Client: The target is a bacterial DNA-binding protein of the MmcQ/YjbR family.

Target sequence: MAHRSFKTVESIGHTLTDVEVTTTWGQPTLKVRGKMFVCIASHKSAEPNTLVVMMDFADRDALVEDDPGTYYLKEHYLNYPCVLVRLSRVRADALRDLITGAHRFVSAQRRTSSGGRRRGVARQPRAR

Starting minibinder: GMSSKEKFKIKFEELKKEKKEKGLSNKEADKELDKLIEKYSKNKEDLEDLQIMSVVFADELLEN

Structure prediction before any mutation:
């Protein structure tokens, strides 16, 4: 059965480095080094119980094509590197992969690499 | 007049300039960016937008 609460999202987040949970205006959000990588969607165009997950445009387009019952887009979000995820539909293993990938995606935005950089092939948030 | 997104973008461009001119570290600039997000977010929709925008803009701010 798919696990559909932000408590599950939070639990996964706590296994990752430099993660902080914030709840400004009651909006649960995971941040890595101060930057959001996952949150409960707040914009009115999103369905209730939607997760915003940061990732590059190619990865999100692939998810929406492969499983449109779980992953979707709305006009407000089209120019943002993210996907909308129906928490009621997403499987637990997929949710873990999404959160881990988003953490990697946002961490690879140059602020997280005081040293090495994952340019080229490893820039996608879904790289293992 | 201006929306929270428009005000934030203006202040972000000022921060980019300040980082370059004053030699702010990436850590200092990132801290200032977080302050801008808090200052210009007026509700949860604003907060979401500005948080996403700050991720997108990170490459522009923290490269140098």
């Amino acid at each position: 059965m798919a696990h559909r609460s932000f408590k599950t999202v939070e639990s996964i987040g706590h296994t990752l480095t430099d993660v902080e949970v914030t709840t400004t205006w009651g909006q649960p959000t995971l941040k890595v080094r101060g930057k959001m990588f996952v949150c409960i969607a707040s914009h009115k165009s999103a369905e209730p119980n939607t997760l915003v997950v940061m990732m590059d445009f190619a990865d999100r387009d692939a998810l929406v094509e492969d499983d449109p019952g779980t992953y979707y887009l709305k006009e407000h979000y089209l120019n943002y590197p993210c996907v909308l995820v129906r928490l009621s539909r997403v499987r637990a293993d997929a949710l873990r992969d999404l959160i881990t990938g988003a953490h990697r995606f946002v961490s690879a935005q140059r602020r997280t690499s005081s040293g090495g950089r994952r340019r080229g092939v490893a820039r996608q948030p879904r790289a293992r | 007049g201006m929306s929270s997104k428009e005000k934030f973008k203006i202040k972000f461009e000022e921060l980019k300039k300040e980082k370059k001119e004053k030699g702010l570290s990436n850590k200092e600039a990132d801290k200032e960016l977080d302050k801008l997000i808090e200052k210009y977010s007026k509700n949860k929709e604003d907060l979401e937008d500005l948080q996403i925008m700050s991720v997108v803009f990170a490459d522009e701010l923290l490269e140098n």

Consultant: Every structure and effect on binding here is a computed prediction, not a measurement.

Client: The first step pairs N43F, in a binder loop, with E45S in helix 3. N43 grazes target W25, while E45 rests against target S42 and H43 and hydrogen-bonds to the backbone of target K44. What happens?

Consultant: Predicted affinity decreases. F43 finds no stable partner, and S45 only brushes target S42 and H43. Binder E48 also loses part of its hold there. Serine may be too short, though neither mutation is isolated.

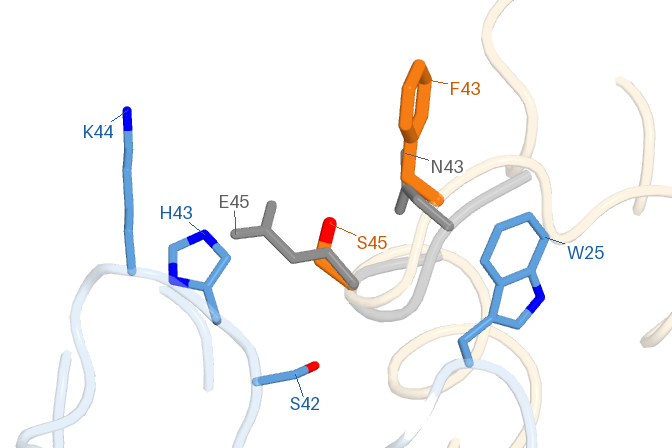
E45S and N43F beside target W25, S42, H43 and K44, with old side chains gray, new ones orange and target residues blue. Only one of the repeated predictions is pictured each time, with dashes for its possible hydrogen bonds; the text counts only contacts that most of the models share.

Client: What about L47V with I52F, both in helix 3? L47 lies against target T24 and W25, and I52 against target M36, M54 and Y80.

Consultant: The pair comes out far behind in the prediction. V47 adds target Q27, and F52 adds target V52, Y77 and C82, but the binder shifts and its D30 loses a salt bridge to target K35. The ring may need more room than the site offers.

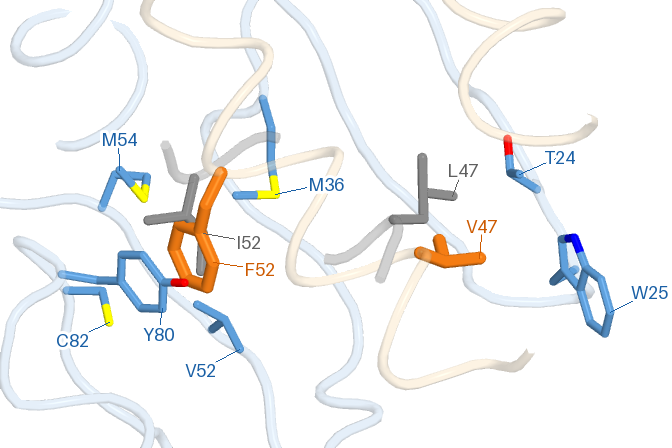
I52F and L47V among target T24, W25, M36, M54 and Y80.

Client: And I52F with L62Q, at a helix 3 position without a lasting target contact?

Consultant: This is predicted to bind more weakly, so the starting sequence remains the working design. F52 makes the same extra contacts and Q62 skims target R33 and K35, while binder V56 leaves target P81. Extra bulk at 52 may be unseating its neighbors.

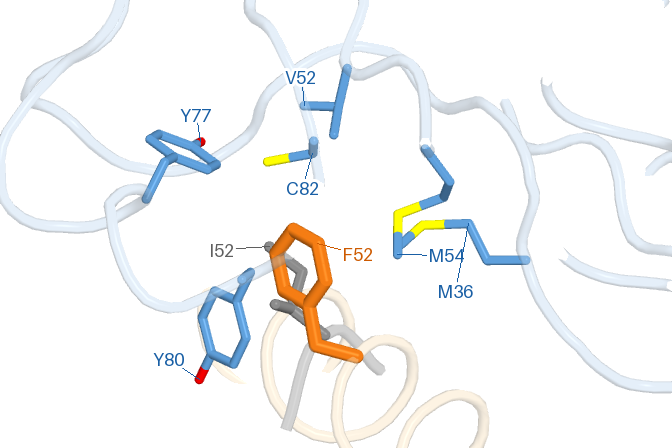
I52F surrounded by target M36, V52, M54, Y77, Y80 and C82.

Client: S41A changes a binder loop residue that leans on target W25. How does it fare?

Consultant: Predicted affinity increases, and S41A enters the working design. Alanine still meets the tryptophan, and binder D59 gains contact with target Q109. A small nonpolar side chain plausibly suits the aromatic ring better than a hydroxyl does.

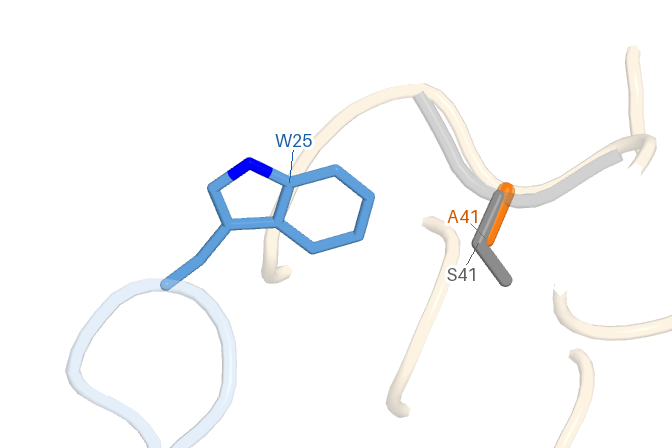
S41A next to target W25.

Client: Next come Q51E and I52L in helix 3. Q51 touches target M36, which also lines the patch around I52.

Consultant: Predicted affinity is much lower. E51 forms a salt bridge with target K31 and L52 adds target Y77, but binder D49 loses its hydrogen bond and packing with target Y80. That loss may outweigh the new charge pair.

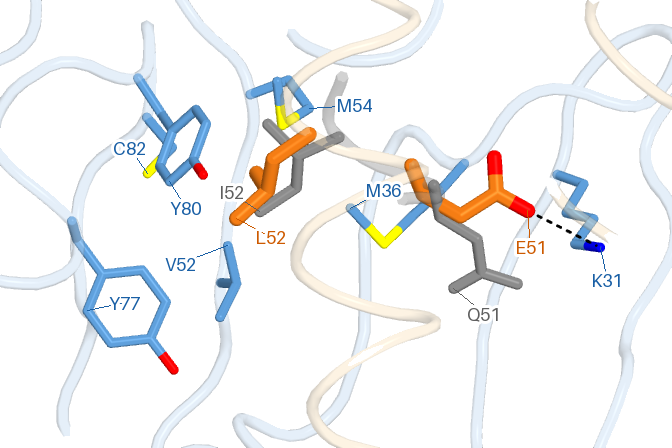
I52L and Q51E with target K31, M36, M54, Y77 and Y80.

Client: What does I52L do alone, at that patch of target M36, M54 and Y80?

Consultant: It also falls far behind in the prediction. Leucine again reaches target Y77, and the bond from binder D49 to target Y80 again disappears. Both side chains are hydrophobic and equal in size, so isoleucine's branching probably matters.

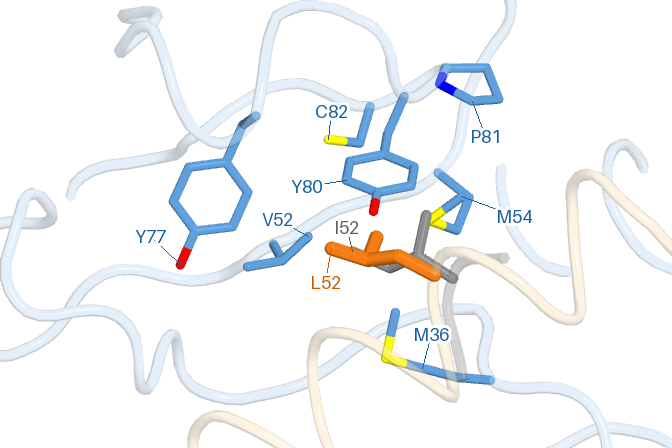
I52L amid target M36, M54, Y77 and Y80.

Client: How about N26F in helix 2 with D59L in helix 3? N26 brushes target R110, and D59 sits against target Q109.

Consultant: The result is predicted to bind more tightly, and both mutations carry forward. L59 lies along target R111, perhaps using the nonpolar stem of the arginine. F26 has no persistent target contact, and this step cannot divide the credit.

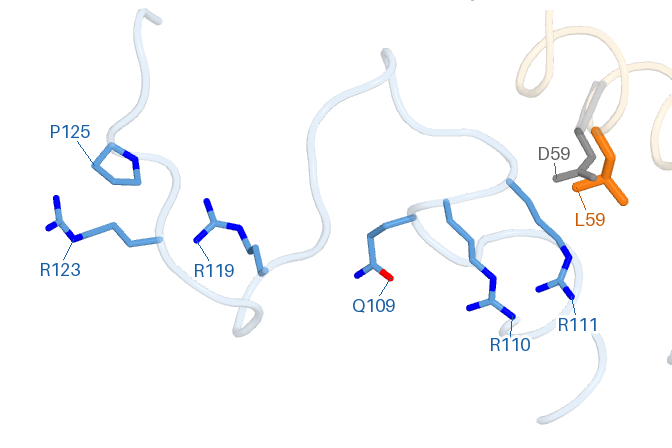
D59L near target Q109, R110 and R111.

Client: D34A replaces a helix 2 aspartate that forms a salt bridge with target K35. What follows?

Consultant: Predicted affinity is essentially unchanged, and the working design keeps D34. Alanine makes no lasting contact. The bridge seems dispensable, possibly because binder D30 can pair with the same lysine.

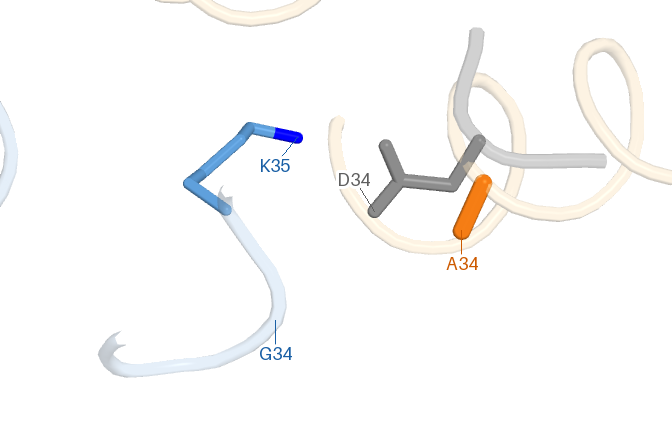
D34A beside target G34 and K35.

Client: Suppose Q51E comes with L59D. Q51 currently meets target M36, and L59 meets target R111.

Consultant: They come out about level in the prediction and are not adopted. E51 keeps target M36 and bridges to target K31, while D59 returns to target Q109. Glutamate looks tolerable here, unless the mutations offset each other.

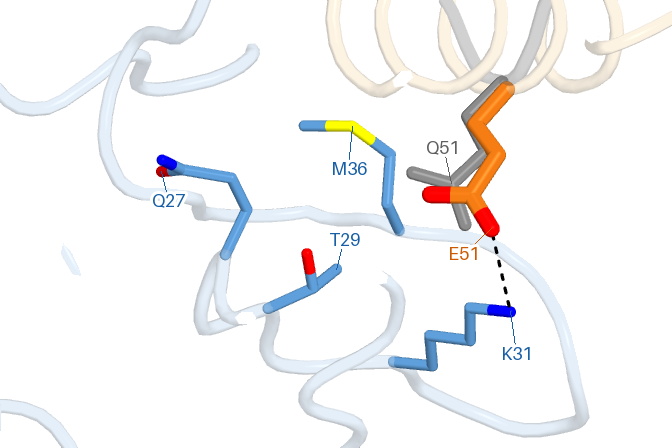
Q51E with target Q27, T29, K31 and M36.

Client: What about D49N in helix 3? D49 hydrogen-bonds to target H76 and Y80 and rests against that tyrosine.

Consultant: Binding is predicted to be weaker. N49 retains the bond to target H76 but lets go of Y80. Since the shape hardly changes, the carboxylate is probably what engages both partners.

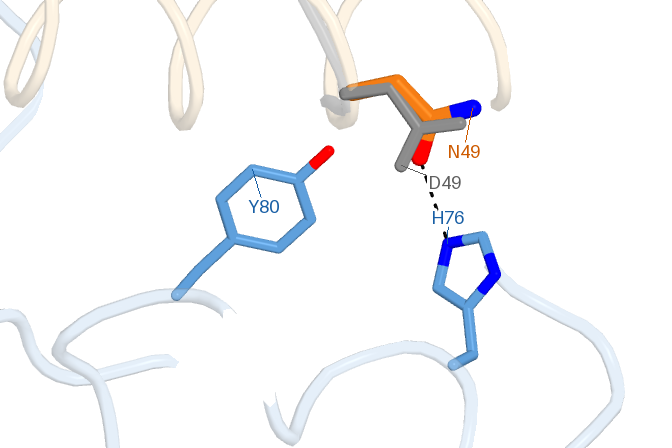
D49N facing target H76 and Y80.

Client: Now Q51E is paired with M53A, also in helix 3. Q51 contacts target M36, while M53 only grazes target Y80.

Consultant: Predicted affinity decreases sharply. E51 again bridges to target K31, A53 has no stable contact, and binder D34 loses target K35. The earlier level result with Q51E casts suspicion on M53A, perhaps through the binder's own packing, but position 59 differed then.

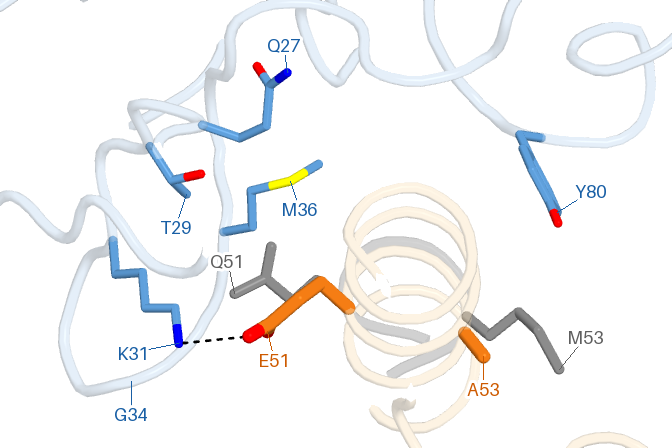
Q51E and M53A with target K31, M36 and Y80.

Client: And Q51F alone, replacing the glutamine against target M36?

Consultant: It is predicted to bind far more weakly. The ring contacts target K31 and M36, while the salt bridge from binder D34 to target K35 is lost. A bulky nonpolar group may be a poor neighbor for these lysines.

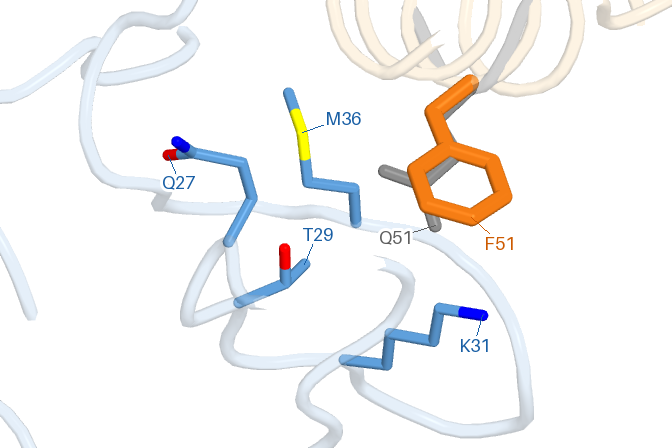
Q51F near target Q27, T29, K31 and M36.

Client: What of E45D with L59S? E45 holds the target loop from S42 to K44, and L59 touches target R111.

Consultant: Predicted affinity barely moves, so neither is kept. D45 trades the old contacts for a hydrogen bond to target S42, which also bonds to the backbone of binder K44. S59 meets target Q109. The new bonds may make up for the shorter reach.

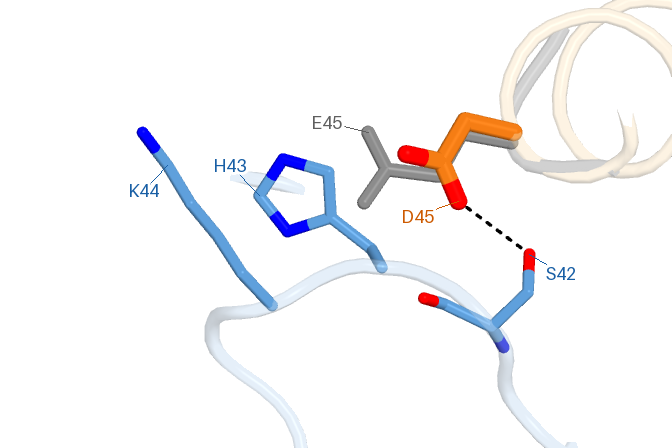
E45D alongside target S42, H43 and K44.

Client: This step combines Q51A and S54G in helix 3. Q51 lies against target M36, and S54 hydrogen-bonds to target K35.

Consultant: That comes out far behind in the prediction. A51 still touches target M36, but G54 only skims target K35. Binder A41 also loses target W25, and binder E48 loses target A41. Trimming both side chains may change how the helix sits.

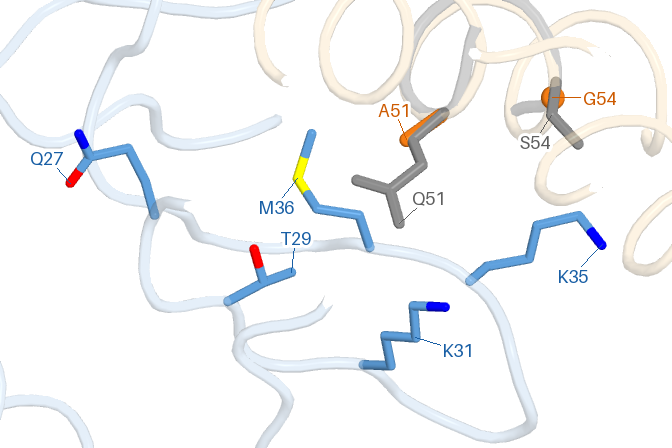
Q51A and S54G with target K31, K35 and M36.

Client: How do F26Q and D49M fare? F26 has no regular target partner, whereas D49 bonds to target H76 and Y80.

Consultant: Predicted affinity is lower. M49 touches both residues without hydrogen-bonding to either, and Q26 stays unengaged. This fits a preference for aspartate at 49, though F26Q may contribute.

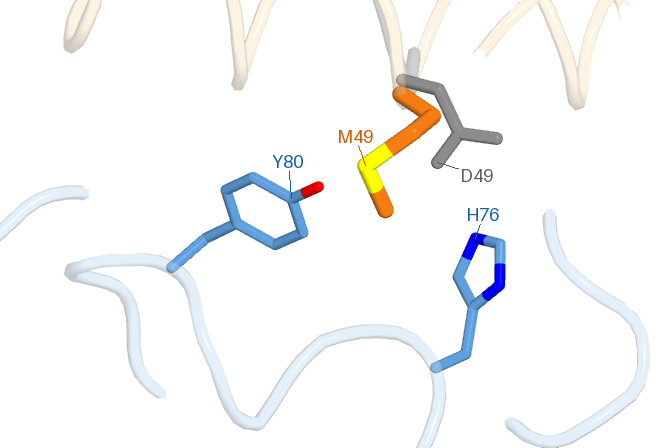
D49M beside target H76 and Y80.

Client: And L33Y in helix 2 with A41L in the loop? L33 lightly touches target K35, and A41 sits against target W25.

Consultant: Predicted affinity decreases greatly. Both new residues keep those contacts, but binder E45 loses its bond to the backbone of target K44, and binder E48 its packing with target A41 and S42. The larger side chains may lever helix 3 away from that loop.

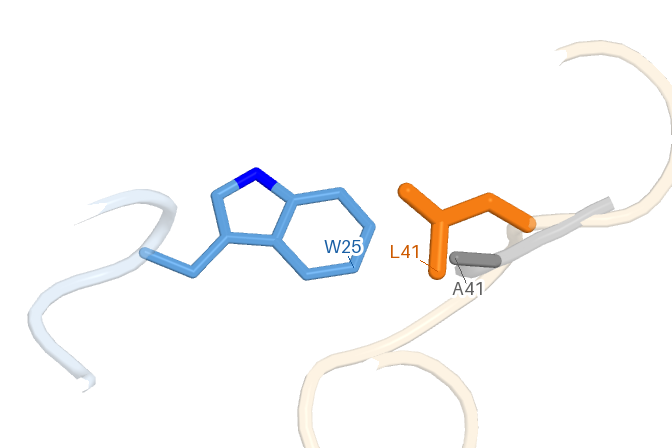
A41L next to target W25.

Client: What does F26S do alone, given that F26 has no persistent target contact?

Consultant: It is predicted to bind much more weakly. Serine has no stable contact either, so the contacts do not explain this. Phenylalanine might support the binder's own fold.

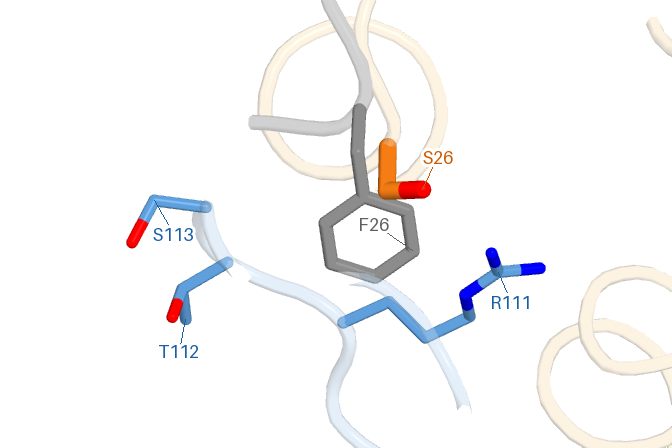
F26S with target R111, T112 and S113.

Client: Consider L33Q with L47H. L33 brushes target K35, and L47 nestles against target T24 and W25.

Consultant: Predicted affinity is far lower. Q33 gains a hydrogen bond to target K35 and H47 keeps leucine's partners, but binder D34 loses target K35 and binder A41 loses target W25. The more polar histidine may suit the tryptophan poorly, though either mutation could be responsible.

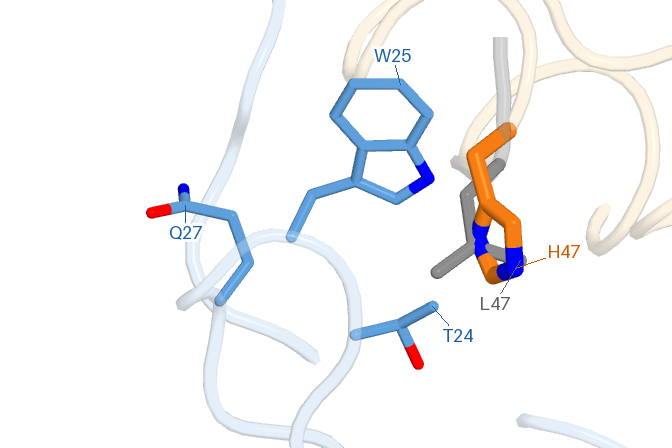
L47H near target T24, W25 and Q27.

Client: What about S54G with L59Q? S54 bonds to target K35, and L59 lies along target R111.

Consultant: This pair comes out ahead in the prediction and joins the working design. G54 only grazes target K35, and Q59 settles against target Q109. Glutamine may suit that polar neighbor, but neither mutation is isolated. Since glycine is tolerated here, Q51A becomes the likelier cause of the earlier loss with S54G.

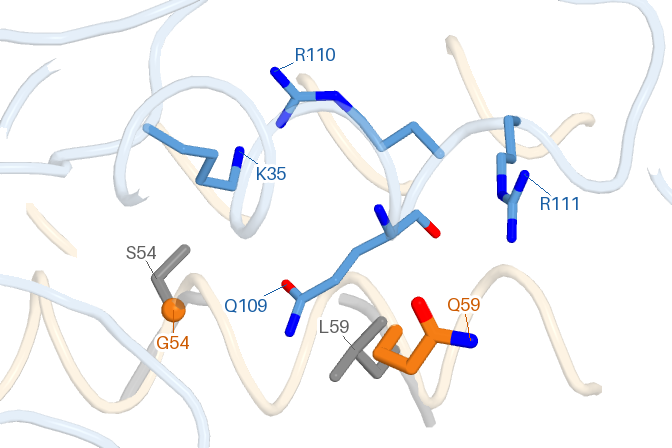
L59Q and S54G with target K35, Q109, R110 and R111.

Client: Which design is best overall?

Consultant: The one carrying N26F, S41A, S54G and D59Q. It is predicted to bind far more tightly than the start, with a confidently modelled interface.

Final sequence: GMSSKEKFKIKFEELKKEKKEKGLSFKEADKELDKLIEKYAKNKEDLEDLQIMGVVFAQELLEN

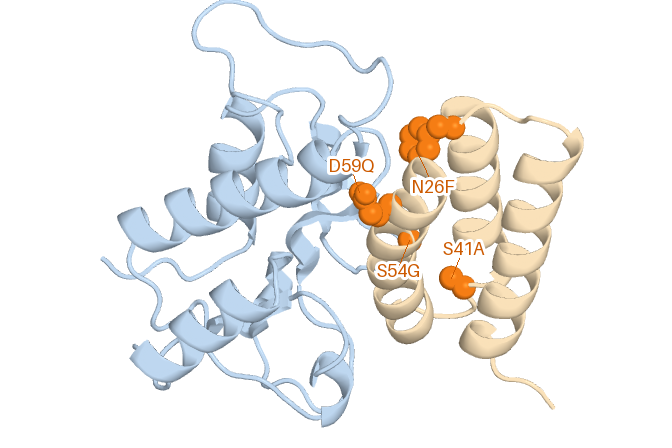
The whole final complex, with the target pale blue, the binder pale orange and side chains that differ from the start as orange spheres.

Client: So what does this target want from a binder?

Consultant: The predictions favor an interface carried by helix 3. Isoleucine at 52 fits target M36, M54 and Y80, flanked by valines at 55 and 56. Aspartate at 49 bonds to target H76 and Y80, and acidic residues at 45 and 48 hold the loop around target S42. Leucine at 47 and a small alanine at 41 cover target W25.

They also favor glutamine at 51, with glutamate tolerated in one pairing, and phenylalanine at 26, which touches target R110 in the final design. Binder D30 and D34 pair with target K35, though D34 appears optional, and position 59 accepts varied side chains.

The predictions argue against leucine at 52, phenylalanine at 51, asparagine at 49 and serine at 26. Paired mutations also cast doubt on phenylalanine at 52, bulk at 41 and alanine at 51 or 53. Added contacts often accompany lower predicted affinity here, so preserving the existing fit appears to matter more than touching more of the target.